# Designing a minibinder against the ADEL-like lectin from Haliotis

Our target is the ADEL-like lectin from Haliotis.

Target sequence: MKFLLLLVLLQSTLDVTEAGPLYTQDHMTCYHKVVQSLSGVYNTEMIPYAERVVSIQVAENGHYSATACILDYTYGFYRNYVWVSHGCQANFLVCYIRGRNILLICESEVGQRHLCHTHRPIRYLEFVKRLTDSTNCEEGETFGFHGEYIWVANGCKAAFRITTPIGGDAPNFPFV

Starting binder: SDEEFERRLRELNRRSEALYDAKKAAGPDNHAAQAEYDRQIEEVGDQLDELLEEDEERERRAQ

Computed backbone of the complex, before any changes:
Amino acid sequence: MKFLLLLVLLQSTLDVTEAGPLYTQDHMTCYHKVVQSLSGVYNTEMIPYAERVVSIQVAENGHYSATACILDYTYGFYRNYVWVSHGCQANFLVCYIRGRNILLICESEVGQRHLCHTHRPIRYLEFVKRLTDSTNCEEGETFGFHGEYIWVANGCKAAFRITTPIGGDAPNFPFV
Amino acid sequence: SDEEFERRLRELNRRSEALYDAKKAAGPDNHAAQAEYDRQIEEVGDQLDELLEEDEERERRAQ
């Protein structure tokens, strides 16, 4: 019994080798953001330039709805989004890992749809500026994104900035 | 000018696509090639950021 307990304790201490999620903390940013579930409606807010949200908490004196704000029940986060529900309204402290921003162009001809491969998962797409001879560009109608692709349509020609995860295809798991 | 900005932007984007194609062709197990192409891709990215900043300053002066 004592020998088995000692091996279990040694095994636990031997698992400390690499800094887990701490290697990404150099890119962590925190800020305050008001998010509201008005009339009980589920609401989400995308965090610009974020690879992922890592924490959310109600700021000091930040809760102002009559309805309680309860982590993972009336508010939380998912990927690079924060969400609220059930009437929770508060000022939150949101901390996120910054993604890498990449500037790209994507162009279509009138009457055509074109896909531009960004070679990375797209967390956020920013329209930067329309290029010369472009038709009007409108998000959801003549441009958008899906997976690793920017799509443009019907003569939209623009410069875009994407936010993508840092670290490529190598996994960065603190739990392995 | 707007034409020069767009020409340089298209050139840098074409170089980036060529680097991604070369990275794919080298294969995932060629770690040295993967690292070198990633470095060059980042370098092109920095040049794109500089080009955009230069163009924004030009537009401010023209207004």

Every structure and binding effect you will meet here is a prediction, and nothing has been measured.

## 1. Tyrosine 20 to asparagine

Think of tyrosine 20 to asparagine as a downgrade to predicted binding. In our starting binder, this first-helix ring lies against the target's His119. With asparagine, the binder cannot be placed reliably, so we can only infer that the ring's broad surface is missed.

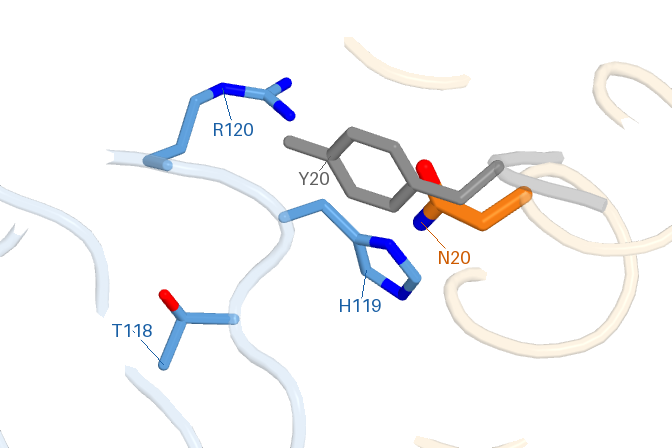
Tyrosine 20 to asparagine near the target's Thr118, His119 and Arg120, with the old side chain gray, the new one orange and target residues blue. Here and below, any dashes link polar atoms that lie close in one sampled model; the discussion ignores those that don't recur across predictions.

## 2. Glutamate 6 to glutamine

Glutamate 6 to glutamine makes the modelled binder no more or less sticky. The first-helix glutamate touches the target's Leu131 and Thr132, hydrogen bonding to the threonine, backbone included. Glutamine could plausibly do likewise, but its placement is uncertain. We keep glutamate.

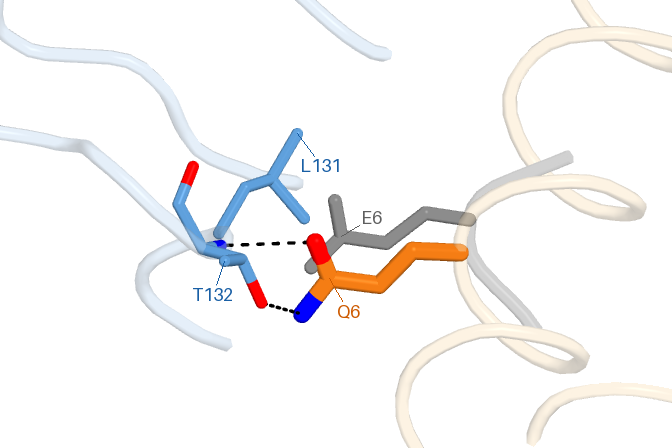
Glutamate 6 to glutamine beside the target's Leu131 and Thr132.

## 3. Glutamate 42 to alanine

Glutamate 42 to alanine is expected to leave binding about as is. Here, on the second helix, glutamate forms a salt bridge with the target's Arg100, while alanine makes no lasting contact. That bridge apparently contributes little at this stage. The working design remains our starting sequence.

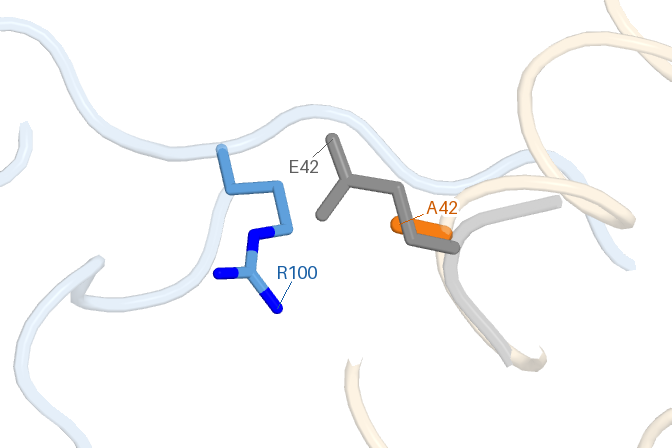
Glutamate 42 to alanine beside the target's Arg100.

## 4. Glutamate 6 to tyrosine

With glutamate 6 to tyrosine, the binder is predicted to hold the target less firmly. No dependable bound arrangement emerges. Perhaps a rigid ring cannot reproduce glutamate's hydrogen bonds to the target's Thr132.

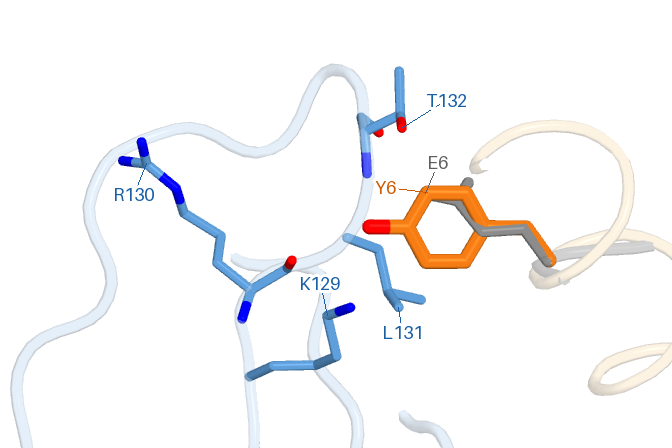
Glutamate 6 to tyrosine, overlaid on the earlier design's pose, near the target's Lys129, Arg130, Leu131 and Thr132.

## 5. Aspartate 49 to leucine

The predicted grip tightens when we change aspartate 49 to leucine. On the second helix, aspartate only grazes the target's Leu103, whereas leucine settles against Asn101 on the same strand. An uncharged side chain is probably easier to bury there.

Elsewhere, the binder's Lys23 no longer sits close to the similarly charged target Arg120, which may help, and its Leu52 loses touch with the target's Val128. This becomes the working design.

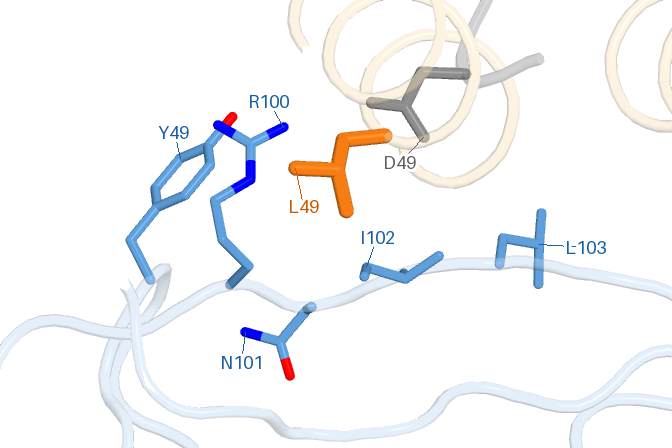
Aspartate 49 to leucine beside the target's strand from Arg100 to Leu103.

## 6. Aspartate 46 to tryptophan

Under aspartate 46 to tryptophan, the modelled interaction is disfavoured. This second-helix position trades a salt bridge with the target's Arg100 for contact with the target's Tyr49. The aromatic contact seems not to repay the lost charge pairing, so aspartate stays.

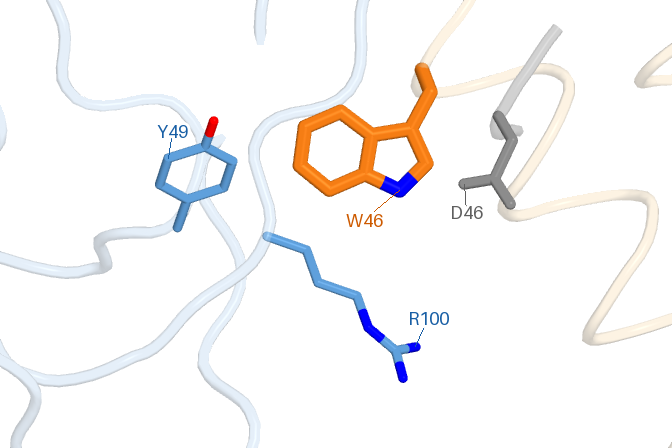
Aspartate 46 to tryptophan near the target's Tyr49 and Arg100.

## 7. Glutamate 59 to lysine

Think of glutamate 59 to lysine as a step down in predicted binding. Near the end of the second helix, a salt bridge to the target's Lys129 becomes a meeting of positive charges. The binder also shifts, taking its Asp2 and Arg58 away from that lysine. The loss could reflect this wider movement, which breaks the Asp2 salt bridge, as much as local repulsion.

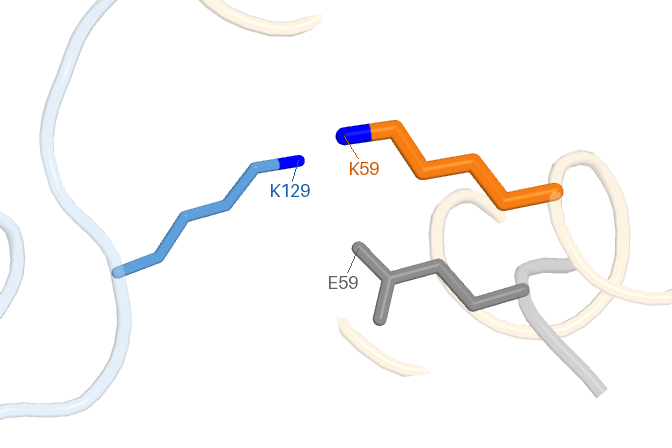
Glutamate 59 to lysine beside the target's Lys129.

## 8. Glutamate 6 to lysine

Glutamate 6 to lysine renders the binder far less sticky in the prediction, and its position on the target is unresolved. Unlike glutamate or glutamine, lysine's side chain cannot accept hydrogen bonds, which may be what the target's Thr132 asks of it.

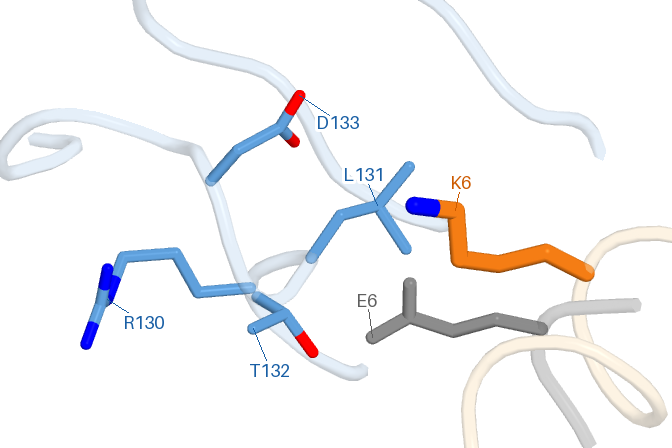
Glutamate 6 to lysine near the target's loop from Arg130 to Asp133.

## 9. Leucine 9 to tryptophan

Leucine 9 to tryptophan is expected to weaken binding greatly. This first-helix leucine rests on the target's hydrophobic Leu103 and Ile105. Tryptophan yields no trustworthy arrangement, and my inference is that it is too large to let the helix sit down.

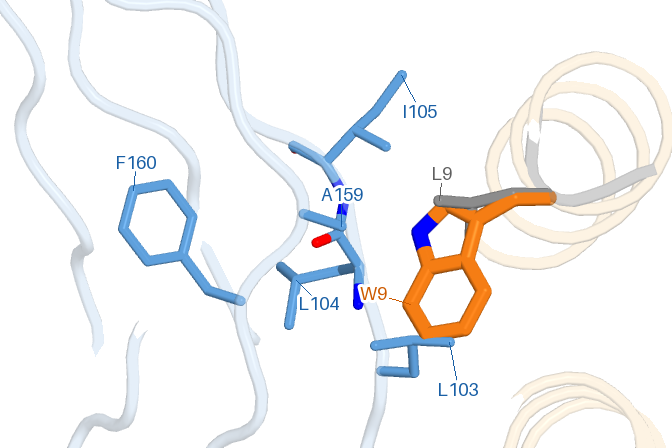
Leucine 9 to tryptophan, overlaid on the earlier design's pose, near the target's Leu103, Ile105 and Ala159.

## 10. Arginine 10 to asparagine

With arginine 10 to asparagine, the computed hold is much less firm. From the first helix, arginine lies across the target's Ile105 and forms a salt bridge with Glu107. Asparagine lacks both the reach and the charge, a likely explanation, though we have no reliable structure to check.

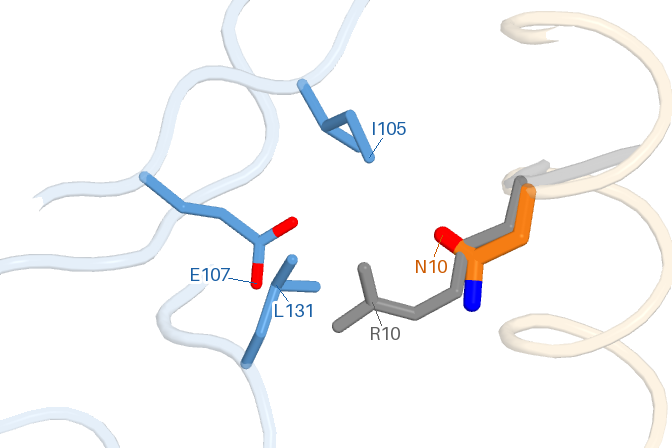
Arginine 10 to asparagine, overlaid on the earlier design's pose, near the target's Ile105, Glu107 and Leu131.

## 11. Leucine 9 to valine

The modelled grip tightens greatly with leucine 9 to valine. Notice that valine touches the same target residues, Leu103 and Ile105. The changes come further along the helix. The binder's Asn13 gives up its packing against Ile105 but gains a hydrogen bond to the backbone of Leu103, and its Glu17 now leans on the target's His119.

A smaller hydrophobic side chain may let the helix seat better, which also fits the tryptophan result. We carry valine forward alongside Leu49.

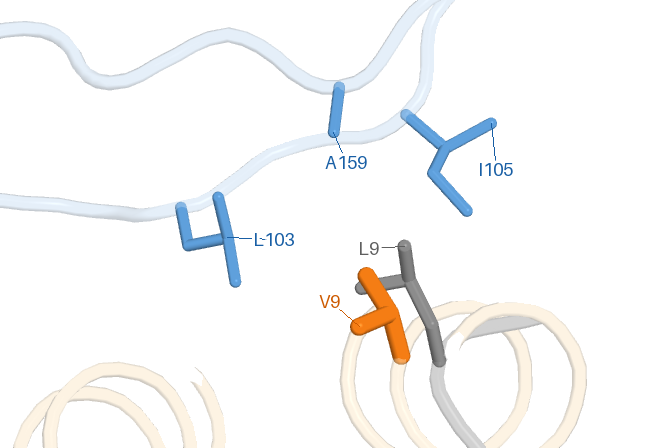
Leucine 9 to valine beside the target's Leu103, Ile105 and Ala159.

## 12. Glycine 45 to tyrosine

Under glycine 45 to tyrosine, the predicted interaction is favoured. Glycine makes no persistent contact from this spot on the second helix. Tyrosine reaches the target's Arg100, Ile102 and Arg120, and an aromatic ring suits both hydrophobic and arginine neighbours.

Around it, the binder's Glu42 gains a backbone hydrogen bond with Arg100 and a salt bridge with Arg120, while its Asp46 hydrogen bonds to the target's Tyr49. Filling the gap seems to organise this whole patch. Tyr45 joins the working design.

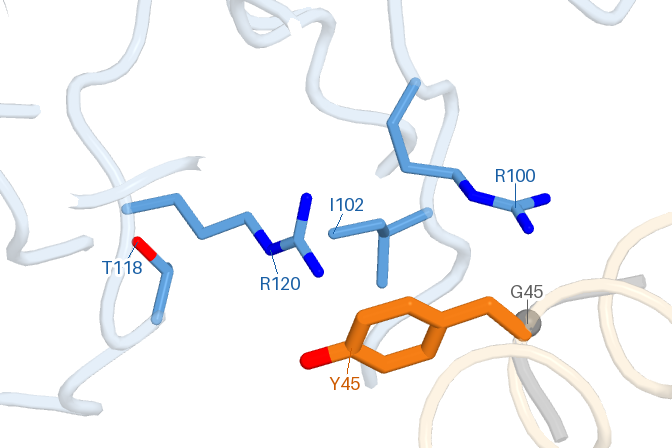
Glycine 45 to tyrosine among the target's Arg100, Ile102, Thr118 and Arg120.

## 13. Leucine 48 to phenylalanine

Think of leucine 48 to phenylalanine as a major downgrade to predicted binding. The second-helix leucine sits on the target's Leu103, and phenylalanine touches Ile102 as well. But the binder's Asn13 comes away from the target's Leu104, and its Glu42 loses the newly gained bonds. The larger ring probably wedges the surfaces apart.

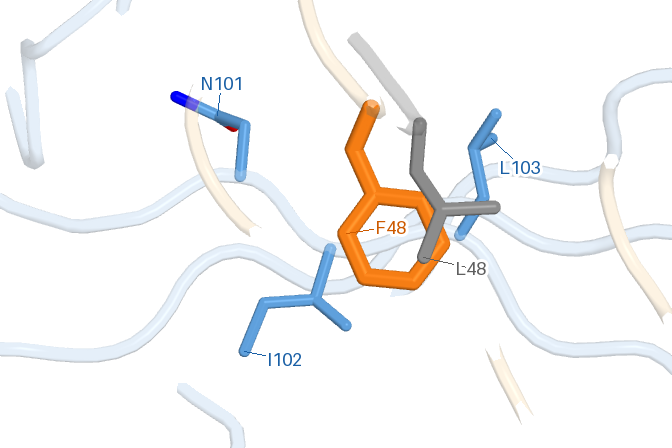
Leucine 48 to phenylalanine beside the target's Asn101, Ile102 and Leu103.

## 14. Tyrosine 20 to tryptophan

Tyrosine 20 to tryptophan leaves the modelled binder about as sticky as before. Both rings lie against the target's His119. Recall the asparagine result: an aromatic surface seems useful here, with no reward for enlarging it. We keep tyrosine.

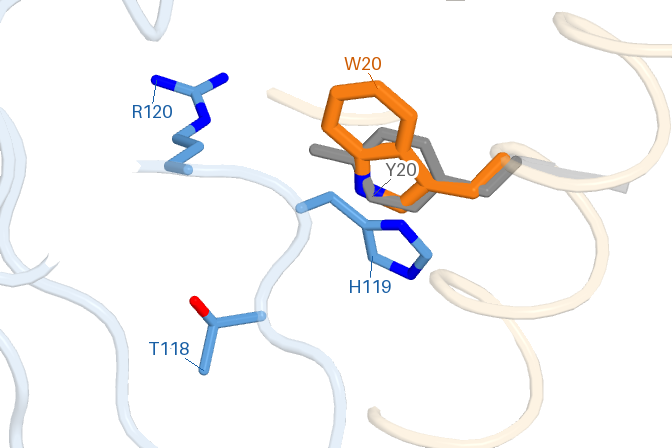
Tyrosine 20 to tryptophan near the target's Thr118, His119 and Arg120.

## 15. Glutamate 59 to lysine

Glutamate 59 to lysine, now in a binder carrying Val9 and Tyr45, is expected to leave binding essentially unchanged. Again, a salt bridge to the target's Lys129 gives way to like charges, but the earlier shift does not recur. Perhaps a better anchored binder tolerates a mismatch near its end. Glutamate stays.

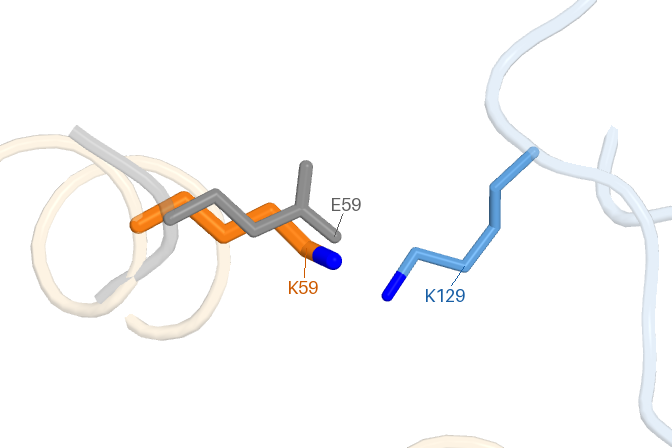
Glutamate 59 to lysine next to the target's Lys129.

## 16. Glutamate 42 to tyrosine

With glutamate 42 to tyrosine, the binder is predicted to hold on less firmly. Glutamate now forms salt bridges with the target's Arg100 and Arg120. Tyrosine touches the former and hydrogen bonds to the latter, but offers no charge. The binder's Tyr45 also loses Arg120, and its Asp46 loses the target's Tyr49.

Since alanine was tolerated earlier, either the charge matters more with Tyr45 present, or the added ring disturbs its neighbours.

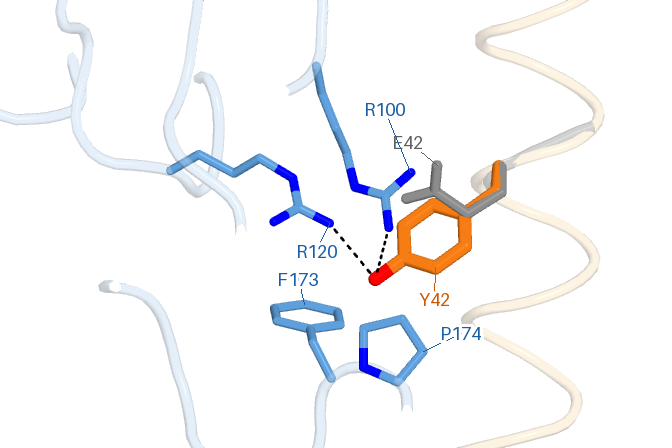
Glutamate 42 to tyrosine near the target's Arg100, Arg120, Phe173 and Pro174.

## 17. Asparagine 13 to lysine

The computed grip loosens sharply with asparagine 13 to lysine. Asparagine rests on the target's Leu104 and hydrogen bonds to the backbone of Leu103 and Ile105. Its amide can both donate and accept, which suits the edge of a strand. Lysine merely touches Ile105.

The binder's Val9, Tyr45 and Asp46 also lose contacts, and a new salt bridge from its Glu56 to the target's Arg161 apparently cannot compensate.

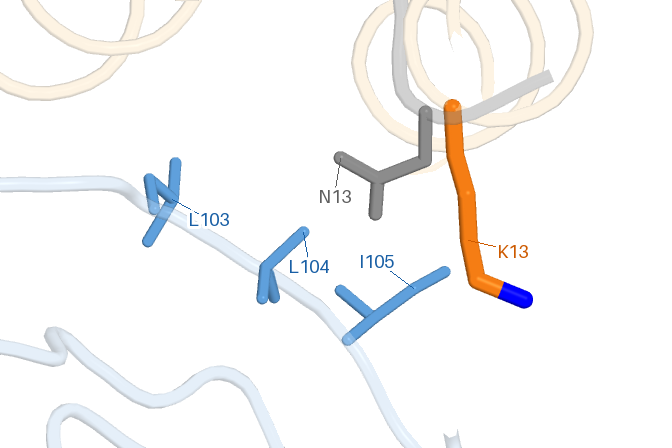
Asparagine 13 to lysine beside the target's Leu103, Leu104 and Ile105.

## 18. Glutamate 6 to tryptophan

Under glutamate 6 to tryptophan, the predicted interaction is strongly disfavoured. Tryptophan spreads across the target's Ile105, Lys129 to Leu131, Ala158 and Ala159, and the binder's Leu52 picks up the target's Arg161. Yet the hydrogen bonds to the target's Thr132 are gone. Taken with glutamine, tyrosine and lysine, this suggests that a slim hydrogen-bond acceptor matters more here than contact area.

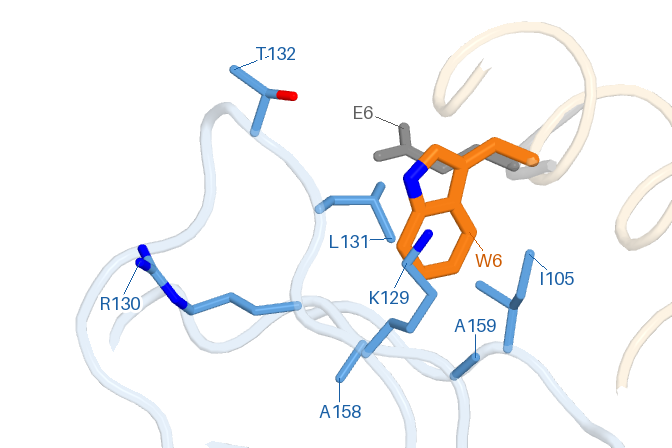
Glutamate 6 to tryptophan near the target's Ile105, Lys129, Leu131, Thr132 and Ala159.

## What this target wants

Our best design combines three substitutions: aspartate 49 to leucine, leucine 9 to valine and glycine 45 to tyrosine. It is predicted to bind far better than the starting sequence, with a confidently modelled interface.

Final binder: SDEEFERRVRELNRRSEALYDAKKAAGPDNHAAQAEYDRQIEEVYDQLLELLEEDEERERRAQ

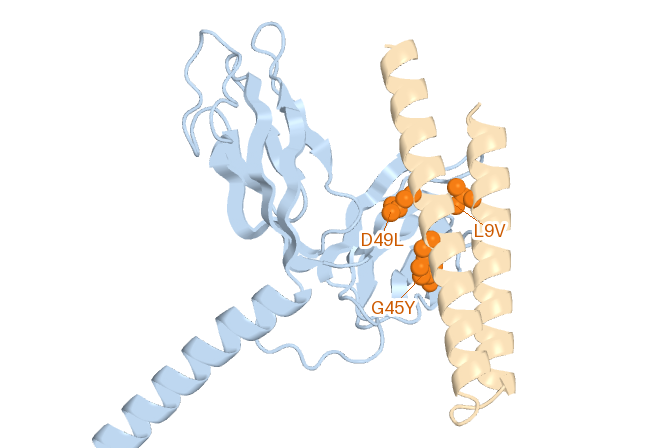
The final complex, with the target pale blue, the binder pale orange and side chains that differ from the start as orange spheres.

On the binder's first helix, the predictions favour a small hydrophobic residue at 9 against the target's Leu103 and Ile105, and asparagine at 13 to pair with that strand's backbone. They favour glutamate, or possibly glutamine, at 6 for Thr132, arginine at 10 for Glu107, and an aromatic ring at 20 for His119.

On the second helix, they favour tyrosine at 45 between the target's Arg100, Ile102 and Arg120, flanked by acidic residues at 42 and 46. Leucines suit 48 and 49, along the target's strand. The acid at 59, facing Lys129, seems less important once the rest is anchored.

Finally, the predictions argue against large rings at 6, 9, 42, 46 and 48, lysine at 6 or 13, and shortening 10 or 20 to asparagine. Added bulk pays where it fills a gap and leaves the surrounding hydrogen bonds and salt bridges intact.